# Editing a nanobody against a Thermoplasmata DUF2129 domain-containing protein

Target sequence: MVVKEIVGRHRYILFYTNEMGKNEIVRRIKKYGDSIKLAFYNGKYGIVKIPHKEKEQVIGFLRNVGIETIKTSGTIKKLKKLISSSLQA

Starting nanobody: QVQLQESGGGLVQPGGSLRLSCAASGDDLSIYATGWYRQAPGHQRELVAVKFRSGNTSYTESVKGRFTISRDNARKMVYLQMNSLKPEDTAVYYCNADRIIVTSGTLRLTSYWGQGTQVTVSS

Structure prediction before any mutation:
Amino acid sequence: MVVKEIVGRHRYILFYTNEMGKNEIVRRIKKYGDSIKLAFYNGKYGIVKIPHKEKEQVIGFLRNVGIETIKTSGTIKKLKKLISSSLQA
Amino acid sequence: QVQLQESGGGLVQPGGSLRLSCAASGDDLSIYATGWYRQAPGHQRELVAVKFRSGNTSYTESVKGRFTISRDNARKMVYLQMNSLKPEDTAVYYCNADRIIVTSGTLRLTSYWGQGTQVTVSS
């Protein structure tokens, strides 16, 4: 077994904005540093990939820069399914 | 479910101020992200300001430092204080309330909108 931050201990955070532009999202998340990656954004919902150990720090940071977090997951697929379910409504 | 009605729009000279109000009826506002959008003729509707359920706020860059969103949950009111108004702020302003519900395997967004109030900034 492998328990290493680099190998597979990442988390994905689903967030919501009120139609904030992608450039503005990127500008805000860059203030945290290089360990946060924007993995998906459709203009209303987005997903960031982060190291597992930084989960609580990133949630606090996103809140401070005006980005509302909804849910975390170990897989991006689960969060994309949630986004897809919202589009059917 | 919530119904929203804006007021406080009007004609103002550049540099002036206006305060928009949004009266809500129905649900408690605390379960919504509440905000203001605007739409000028020939343009897409754009976010101006939002106050999230957490209490955090966000503004589009062009209004930062000039506009302030606030919310009074007890009175079911959302406000937009607009200072140092410019001709480019001319638009119909809409109050918005968004609710996100997450259950096992589903995410549902429901959006509510007011009718809009005109703001015109002209000399």

The site on this DUF2129 protein combined strand residues (Tyr16, Tyr45, Glu68, Ile70), loop residues (Asn18, Met20, Gly66) and helix residues (Arg28, Arg63, Leu82, Ser85, Ser86). The nanobody met it mainly through CDR2 and CDR3.

All structures and binding outcomes here were computed rather than measured. Numbering runs sequentially along each chain, not by an antibody scheme, and from here on residues belong to the nanobody unless marked as the target's.

## Asp98 to Gln, Ile100 to Val, Leu109 to Gln

The first mutant changed three CDR3 residues. Asp98 hydrogen-bonded to target Tyr16 and formed a salt bridge with target Lys44, Ile100 lay against target Tyr16 and Ile70, and Leu109 touched target Lys44.

It scored below the starting design, with no reliable bound arrangement. Thinner hydrophobic cover may have contributed, but the edits could not be separated.

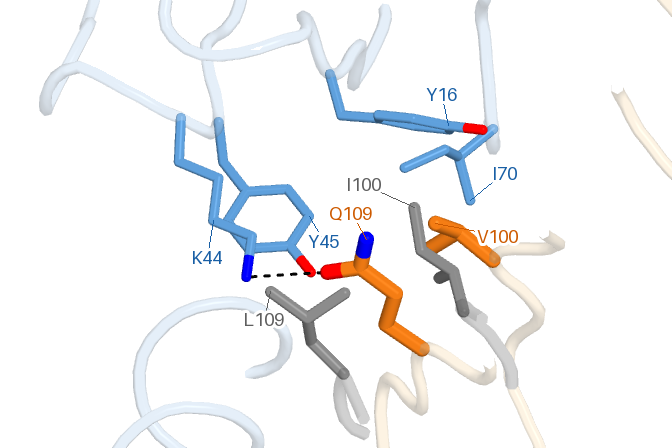
Leu109 to Gln and Ile100 to Val near target Tyr16, Lys44, Tyr45 and Ile70, with old side chains gray, new ones orange and target residues blue. Throughout, dashed lines are the polar contacts of just the one model drawn; the description keeps to bonds found in a majority of the models.

## Tyr59 to Val, Val102 to Trp, Leu109 to Tyr

This mutant removed one aromatic side chain and added two. Tyr59 in CDR2 grazed target Arg28, while Val102 and Leu109 rested on target Leu82 and Lys44, respectively.

The combination was predicted to impair binding, and its placement was uncertain. Crowding in CDR3 was one possible cause.

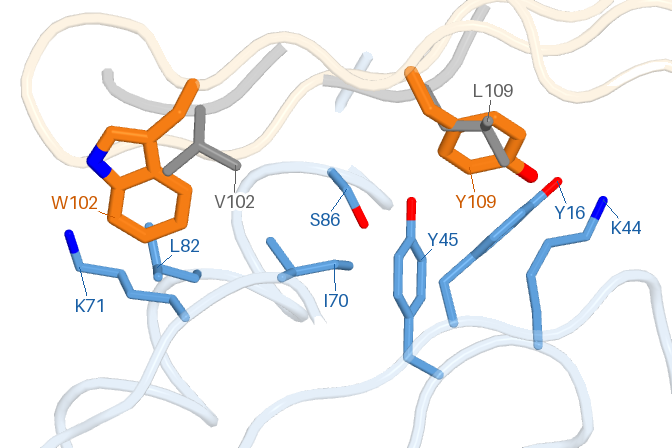
Leu109 to Tyr and Val102 to Trp, overlaid on the earlier pose, near target Lys44, Tyr45 and Leu82.

## Ser54 to His

Histidine replaced a CDR2 serine that hydrogen-bonded to target Glu68. The mutant came out ahead in the prediction and became the best design so far.

His54 lay against target Arg63. Its ring probably offered the long arginine a contact surface worth more than the serine's hydrogen bond.

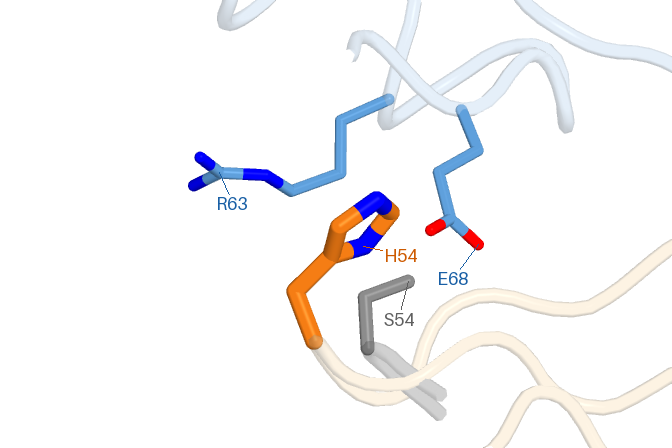
Ser54 to His beside target Arg63 and Glu68.

## His54 to Gln, Ser58 to Gln, Thr106 to Ser

Before these edits, His54 touched target Arg63, Ser58 in CDR2 hydrogen-bonded to target Arg28, and Thr106 in CDR3 brushed target Leu82 and Ser85.

The mutant scored below the best design so far and gave no dependable pose. Losing the histidine ring may have been part of the cost.

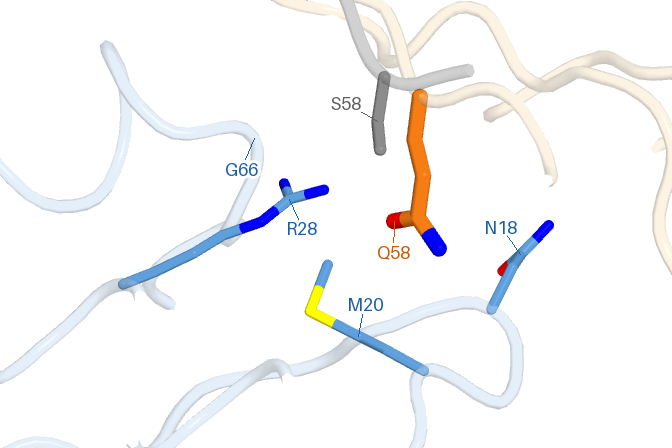
Ser58 to Gln near target Asn18, Met20, Arg28 and Gly66.

## Asn56 to Ala, Leu107 to Tyr

Asn56 in CDR2 hydrogen-bonded to the backbone of target Arg63. Leu107 in CDR3 nestled among target Tyr45, Leu82 and Ser86, its backbone hydrogen-bonding to target Ser85 and Ser86.

The pair of edits was predicted to diminish binding sharply. No trustworthy complex emerged, although tyrosine plausibly fitted poorly into the leucine's space.

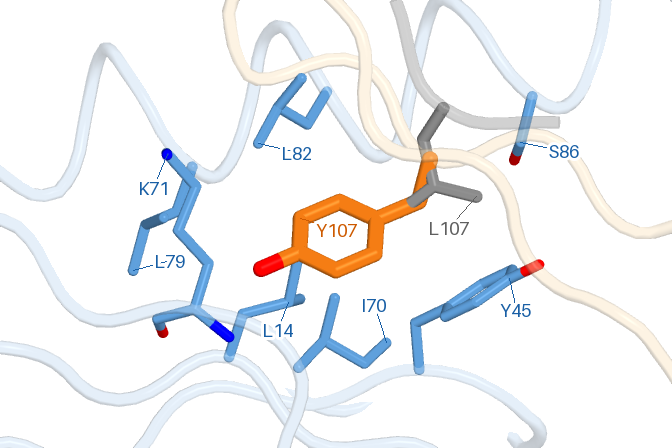
Leu107 to Tyr, overlaid on the earlier pose, among target Leu14, Tyr45, Ile70 and Leu82.

## Val50 to Met, Asn56 to Lys, Thr106 to Ser

Val50 in CDR2 sat against target Asn18, Asn56 held the backbone of target Arg63, and Thr106 skimmed target Leu82 and Ser85. Changing all three left the mutant behind in the prediction.

Lys56 hydrogen-bonded to target Asn64, Met50 found no stable partner, and Ser106 stayed peripheral. Leu47 lost target Asn18 and Val102 lost target Leu82, suggesting that the longer side chains shifted the fit.

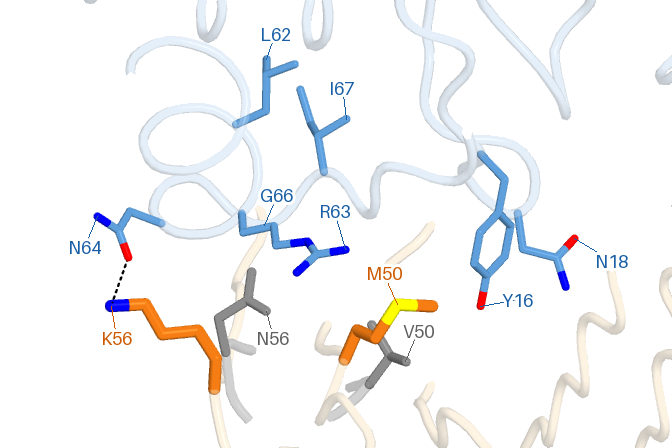
Asn56 to Lys and Val50 to Met near target Asn18, Arg63 and Asn64.

## Ala33 to Tyr, Ser58 to Asn, Leu107 to Asn

These edits spanned all three CDRs. Ala33 just reached target Glu68, Ser58 bonded to target Arg28, and Leu107 sat between target Tyr45 and Leu82.

The mutant scored far below the best design so far and could not be placed reliably. A polar amide probably suited the leucine's greasy surroundings badly, though the other edits may also have hurt.

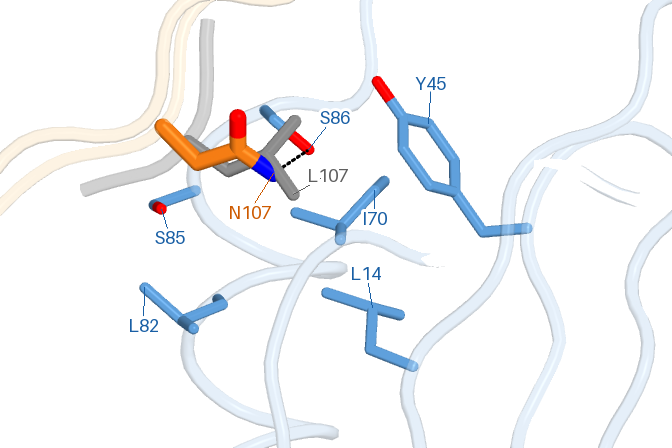
Leu107 to Asn among target Leu14, Tyr45, Ile70 and Leu82.

## Ser58 to Asp

Aspartate put a negative charge where serine hydrogen-bonded to target Arg28. This was predicted to impair binding.

Asp58 did form a salt bridge with that arginine, so the contacts alone did not explain the loss. Stripping water from the carboxylate may have cost more than the pairing returned.

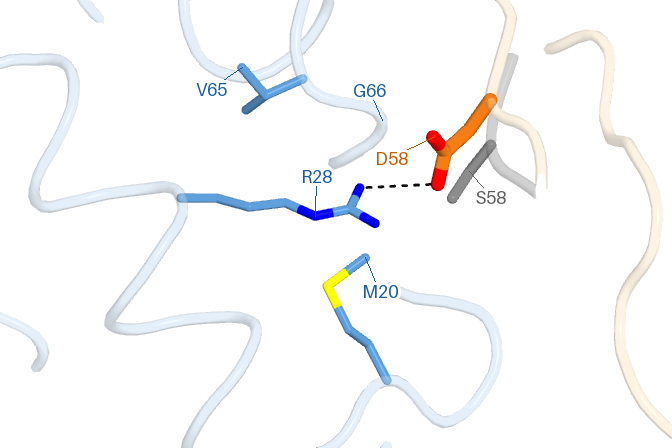
Ser58 to Asp near target Met20, Arg28, Val65 and Gly66.

## Val50 to Ala, Thr106 to Arg, Leu109 to Thr

Val50 contacted target Asn18, Thr106 grazed target Leu82 and Ser85, and Leu109 leaned on target Lys44. The triple mutant scored about level and was not kept.

Ala50 only brushed target Asn18, Thr109 only brushed target Tyr45, and Arg106 remained peripheral. New packing between Asp98 and target Tyr16 may have offset the losses.

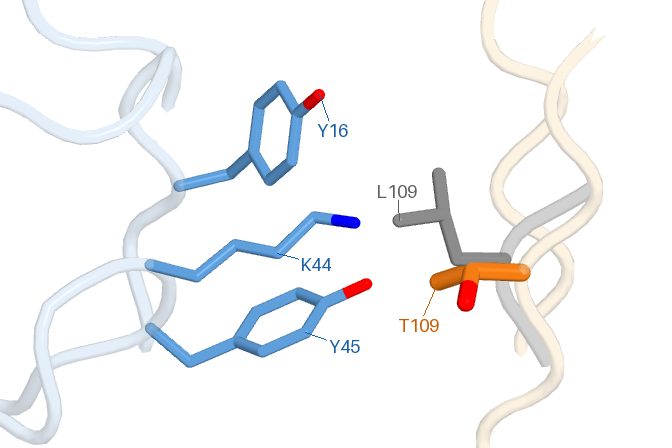
Leu109 to Thr near target Tyr16, Lys44 and Tyr45.

## Arg53 to Asn

A short, neutral amide replaced the CDR2 arginine that formed a salt bridge with target Glu68. The mutant came out behind in the prediction.

Asn53 hardly reached the glutamate. His54 picked up a hydrogen bond to it, apparently too little to replace the charge pair.

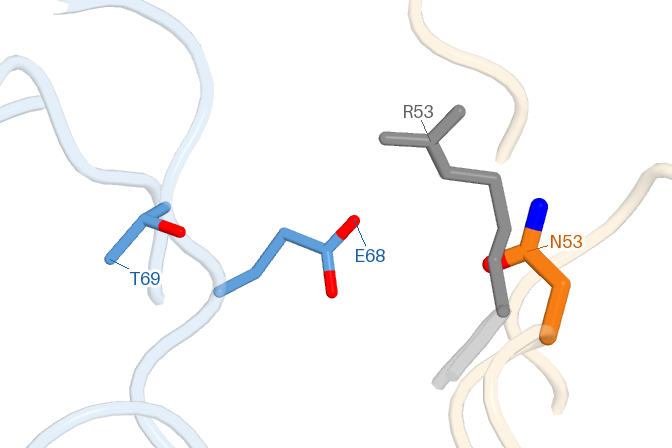
Arg53 to Asn beside target Glu68 and Thr69.

## His54 to Glu

Glutamate replaced the ring resting on target Arg63. The edit was predicted to diminish binding, and the pose was unresolved.

Although an acid could pair with the arginine, it gave up the ring and may have been repelled by nearby target Glu68.

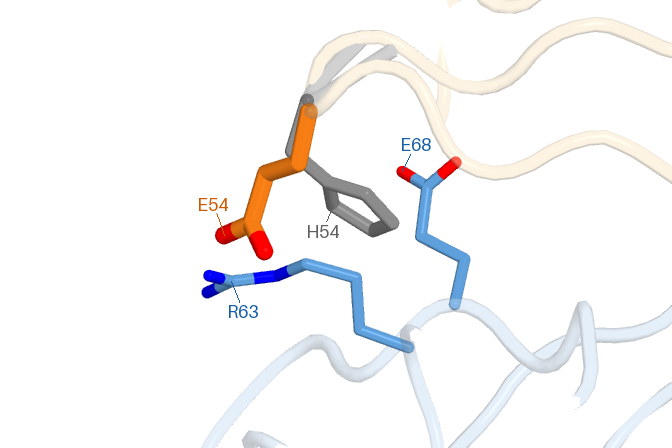
His54 to Glu, overlaid on the earlier pose, with target Arg63 and Glu68.

## Phe52 to Leu, Leu109 to Ile

Phe52 in CDR2 covered target Gly66 and Glu68, and Leu109 touched target Lys44. These hydrophobic swaps left predicted binding essentially unchanged and were not carried forward.

Leu52 kept both contacts and added target Arg63, while Ile109 met target Tyr16 and Tyr45. Leu47 and Val50 lost target Asn18, so gains and losses perhaps cancelled.

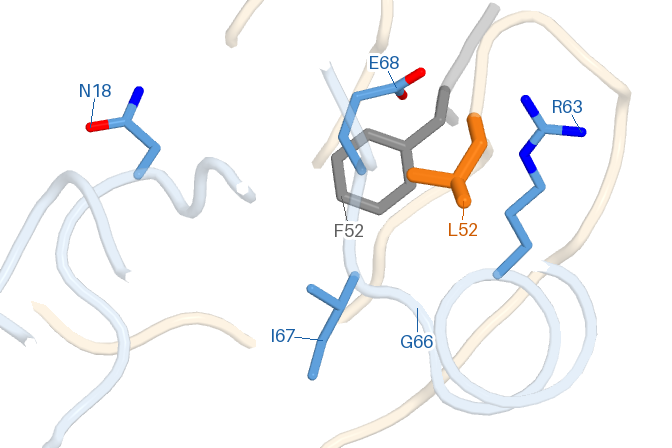
Phe52 to Leu near target Arg63, Gly66 and Glu68.

## Asp98 to Leu

Leucine replaced the similarly shaped aspartate that hydrogen-bonded to target Tyr16. The edit was predicted to boost binding and joined His54 in the best design so far.

Leu98 packed against that tyrosine, and Leu109 gained target Tyr45, although some CDR2 contacts were lost. This aromatic patch seemed to prefer a nonpolar neighbor to a charged one.

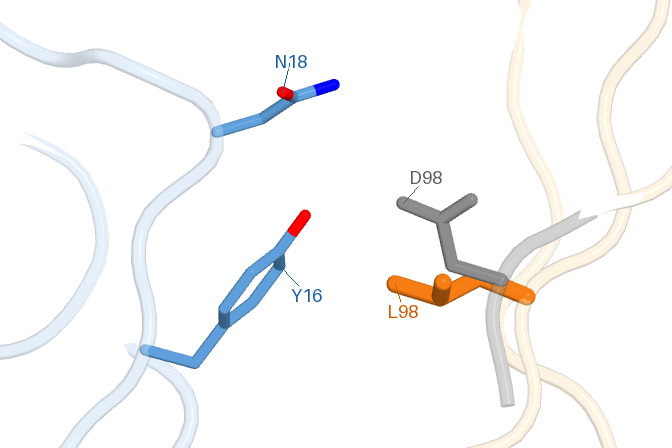
Asp98 to Leu beside target Tyr16 and Asn18.

## Ser58 to Trp

Ser58, which by now lay against target Gly66, became tryptophan. The mutant scored below the best design so far.

Trp58 spread across target Arg28, Val65 and Gly66, but Ile100 lost target Tyr16 and Leu107 lost its backbone bond to target Ser86. The rigid ring may have gained local contact at CDR3's expense.

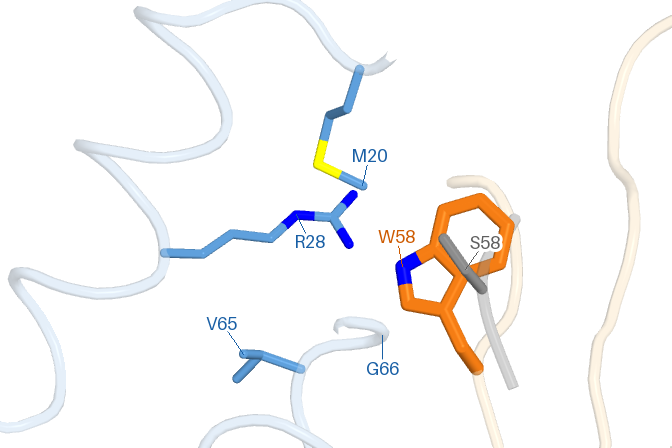
Ser58 to Trp near target Met20, Arg28, Val65 and Gly66.

## Ser58 to Arg, Gly105 to Ile

This mutant enlarged Ser58, next to target Gly66, and Gly105, which skimmed target Leu82 and Ser85 from CDR3. It came out ahead in the prediction, and both edits were kept.

Arg58 lay on target Met20, despite the like charge of target Arg28 nearby. Ile105 stayed marginal, and Val102 moved from target Leu82 to target Ile70. Arginine's flexible reach may have helped, but neither edit was tested alone.

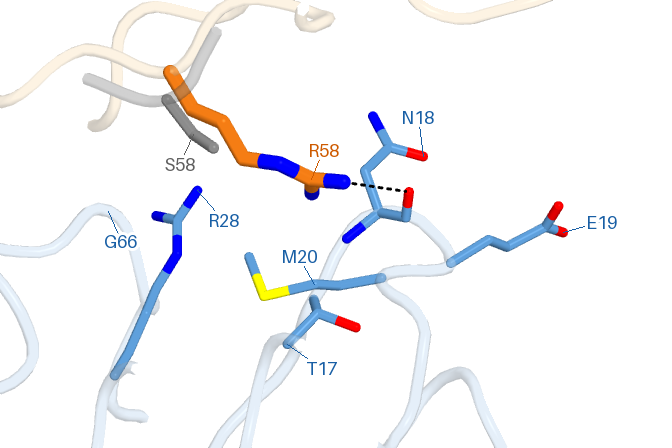
Ser58 to Arg near target Asn18, Met20, Arg28 and Gly66.

## Arg53 to Asn, His54 to Asp, Leu107 to Ile

Arg53 now only grazed target Glu68, His54 rested on target Arg63, and Leu107 contacted target Tyr45, Ile70, Leu82 and Ser86.

The mutant fell far behind in the prediction, without a credible pose. It repeated an unfavorable edit at 53 and again put an acid at 54, and isoleucine's branching near the backbone may have added a poor fit.

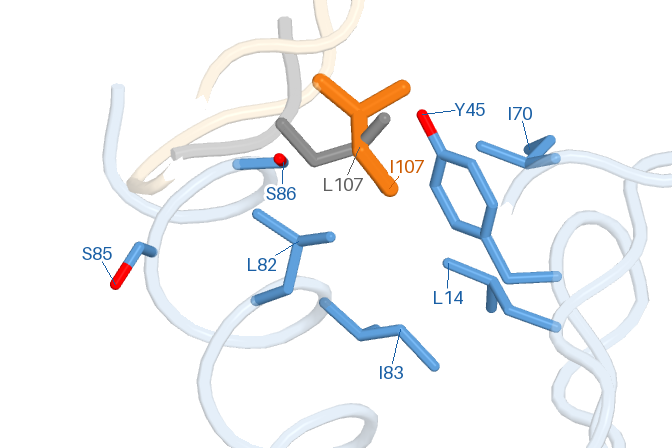
Leu107 to Ile among target Tyr45, Ile70, Leu82 and Ser86.

## Phe52 to Thr

Threonine replaced the ring covering target Gly66 and Glu68. The mutant scored about the same as the best design so far, which stayed in place.

Thr52 preserved both contacts, suggesting that this surface did not require an aromatic ring.

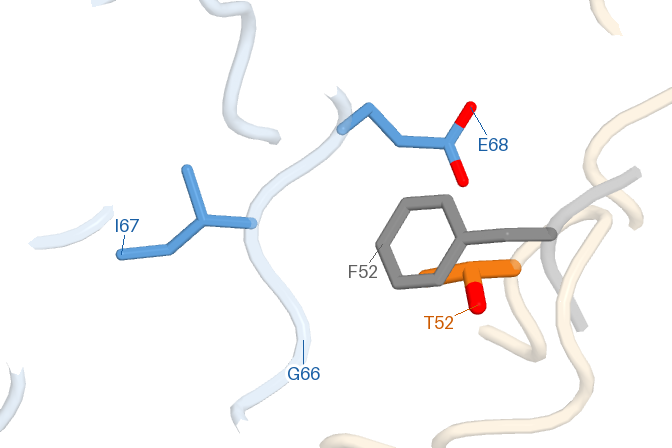
Phe52 to Thr beside target Gly66, Ile67 and Glu68.

## Asn56 to Gly

This edit removed a side chain that touched target Arg63 and hydrogen-bonded to its backbone. Predicted binding held about steady, and the mutant was set aside.

Gly56 scarcely reached the arginine, so the hydrogen bond probably contributed little overall.

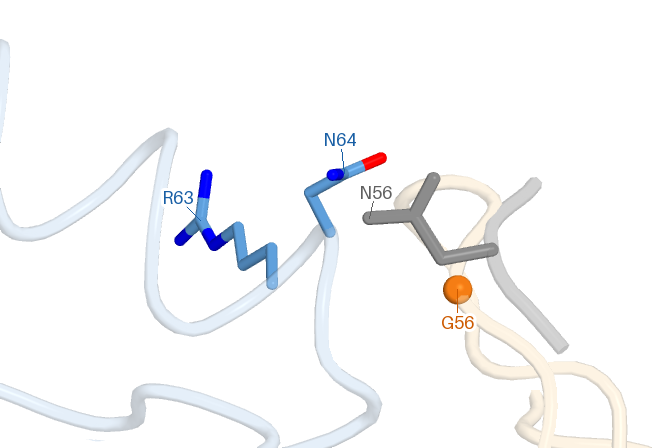
Asn56 to Gly near target Arg63 and Asn64.

## Phe52 to Thr, Asn56 to Gly, Tyr59 to Phe

Phe52 covered target Gly66 and Glu68, Asn56 held target Arg63, and Tyr59 had no lasting target contact. Together the edits were predicted to improve binding, and all three were kept.

Thr52 lay along target Gly66, Ile67 and Glu68, Gly56 made only glancing contacts, and Phe59 had no stable partner. Arg53 gained hydrogen bonds to target Glu68 and the backbone of target Thr69. Two smaller residues, each neutral alone, may have let CDR2 settle closer, though a contribution from Phe59 could not be excluded.

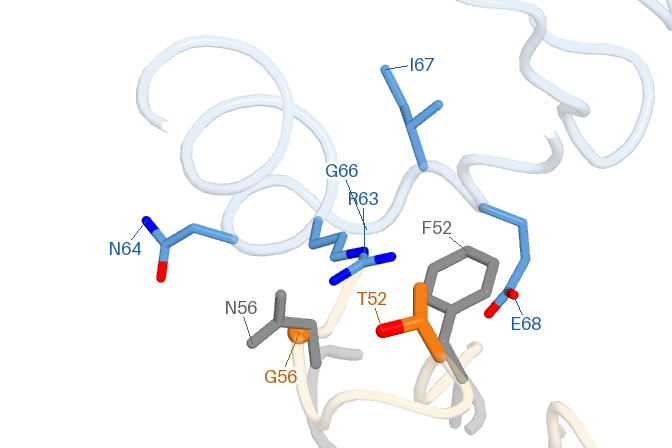
Phe52 to Thr and Asn56 to Gly near target Arg63, Asn64, Gly66, Ile67 and Glu68.

## The final design and what the target favored

That mutant was the overall best: QVQLQESGGGLVQPGGSLRLSCAASGDDLSIYATGWYRQAPGHQRELVAVKTRHGGTRFTESVKGRFTISRDNARKMVYLQMNSLKPEDTAVYYCNALRIIVTSITLRLTSYWGQGTQVTVSS

It carried Thr52, His54, Gly56, Arg58, Phe59, Leu98 and Ile105, and it scored far above the start, with a confidently predicted interface.

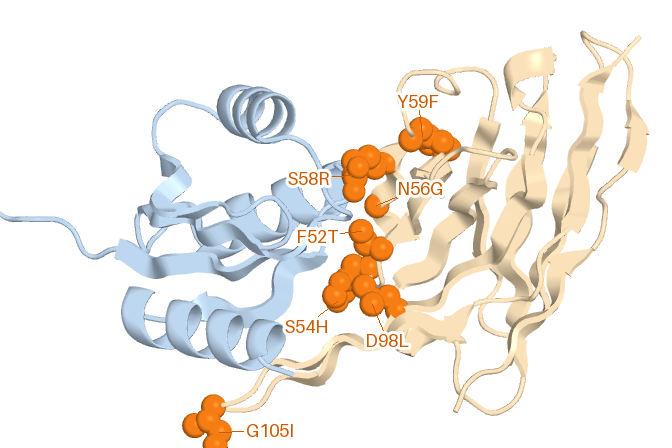
The final complex, with the target pale blue, the nanobody pale orange and side chains that differ from the start as orange spheres.

In CDR3, the predictions favored aliphatic side chains: Leu98 and Leu109 over the patch formed by target Tyr16 and Tyr45, Ile100 and Val102 on target Ile70, and Leu107 between target Tyr45 and Leu82, backed by its backbone hydrogen bonds.

In CDR2, they favored Arg53 opposite target Glu68, a histidine ring at 54 against target Arg63, and small residues at 52 and 56 in combination with Phe59. Arg58, which arrived with Ile105, ended up against target Met20 and hydrogen-bonded to target Asn18 and Gly66.

The predictions argued against acids at 54, 58 and 98, tryptophan at 58, and asparagine at 53. Replacing Leu107 looked riskiest: it was never changed alone, but every large drop in predicted binding included its loss.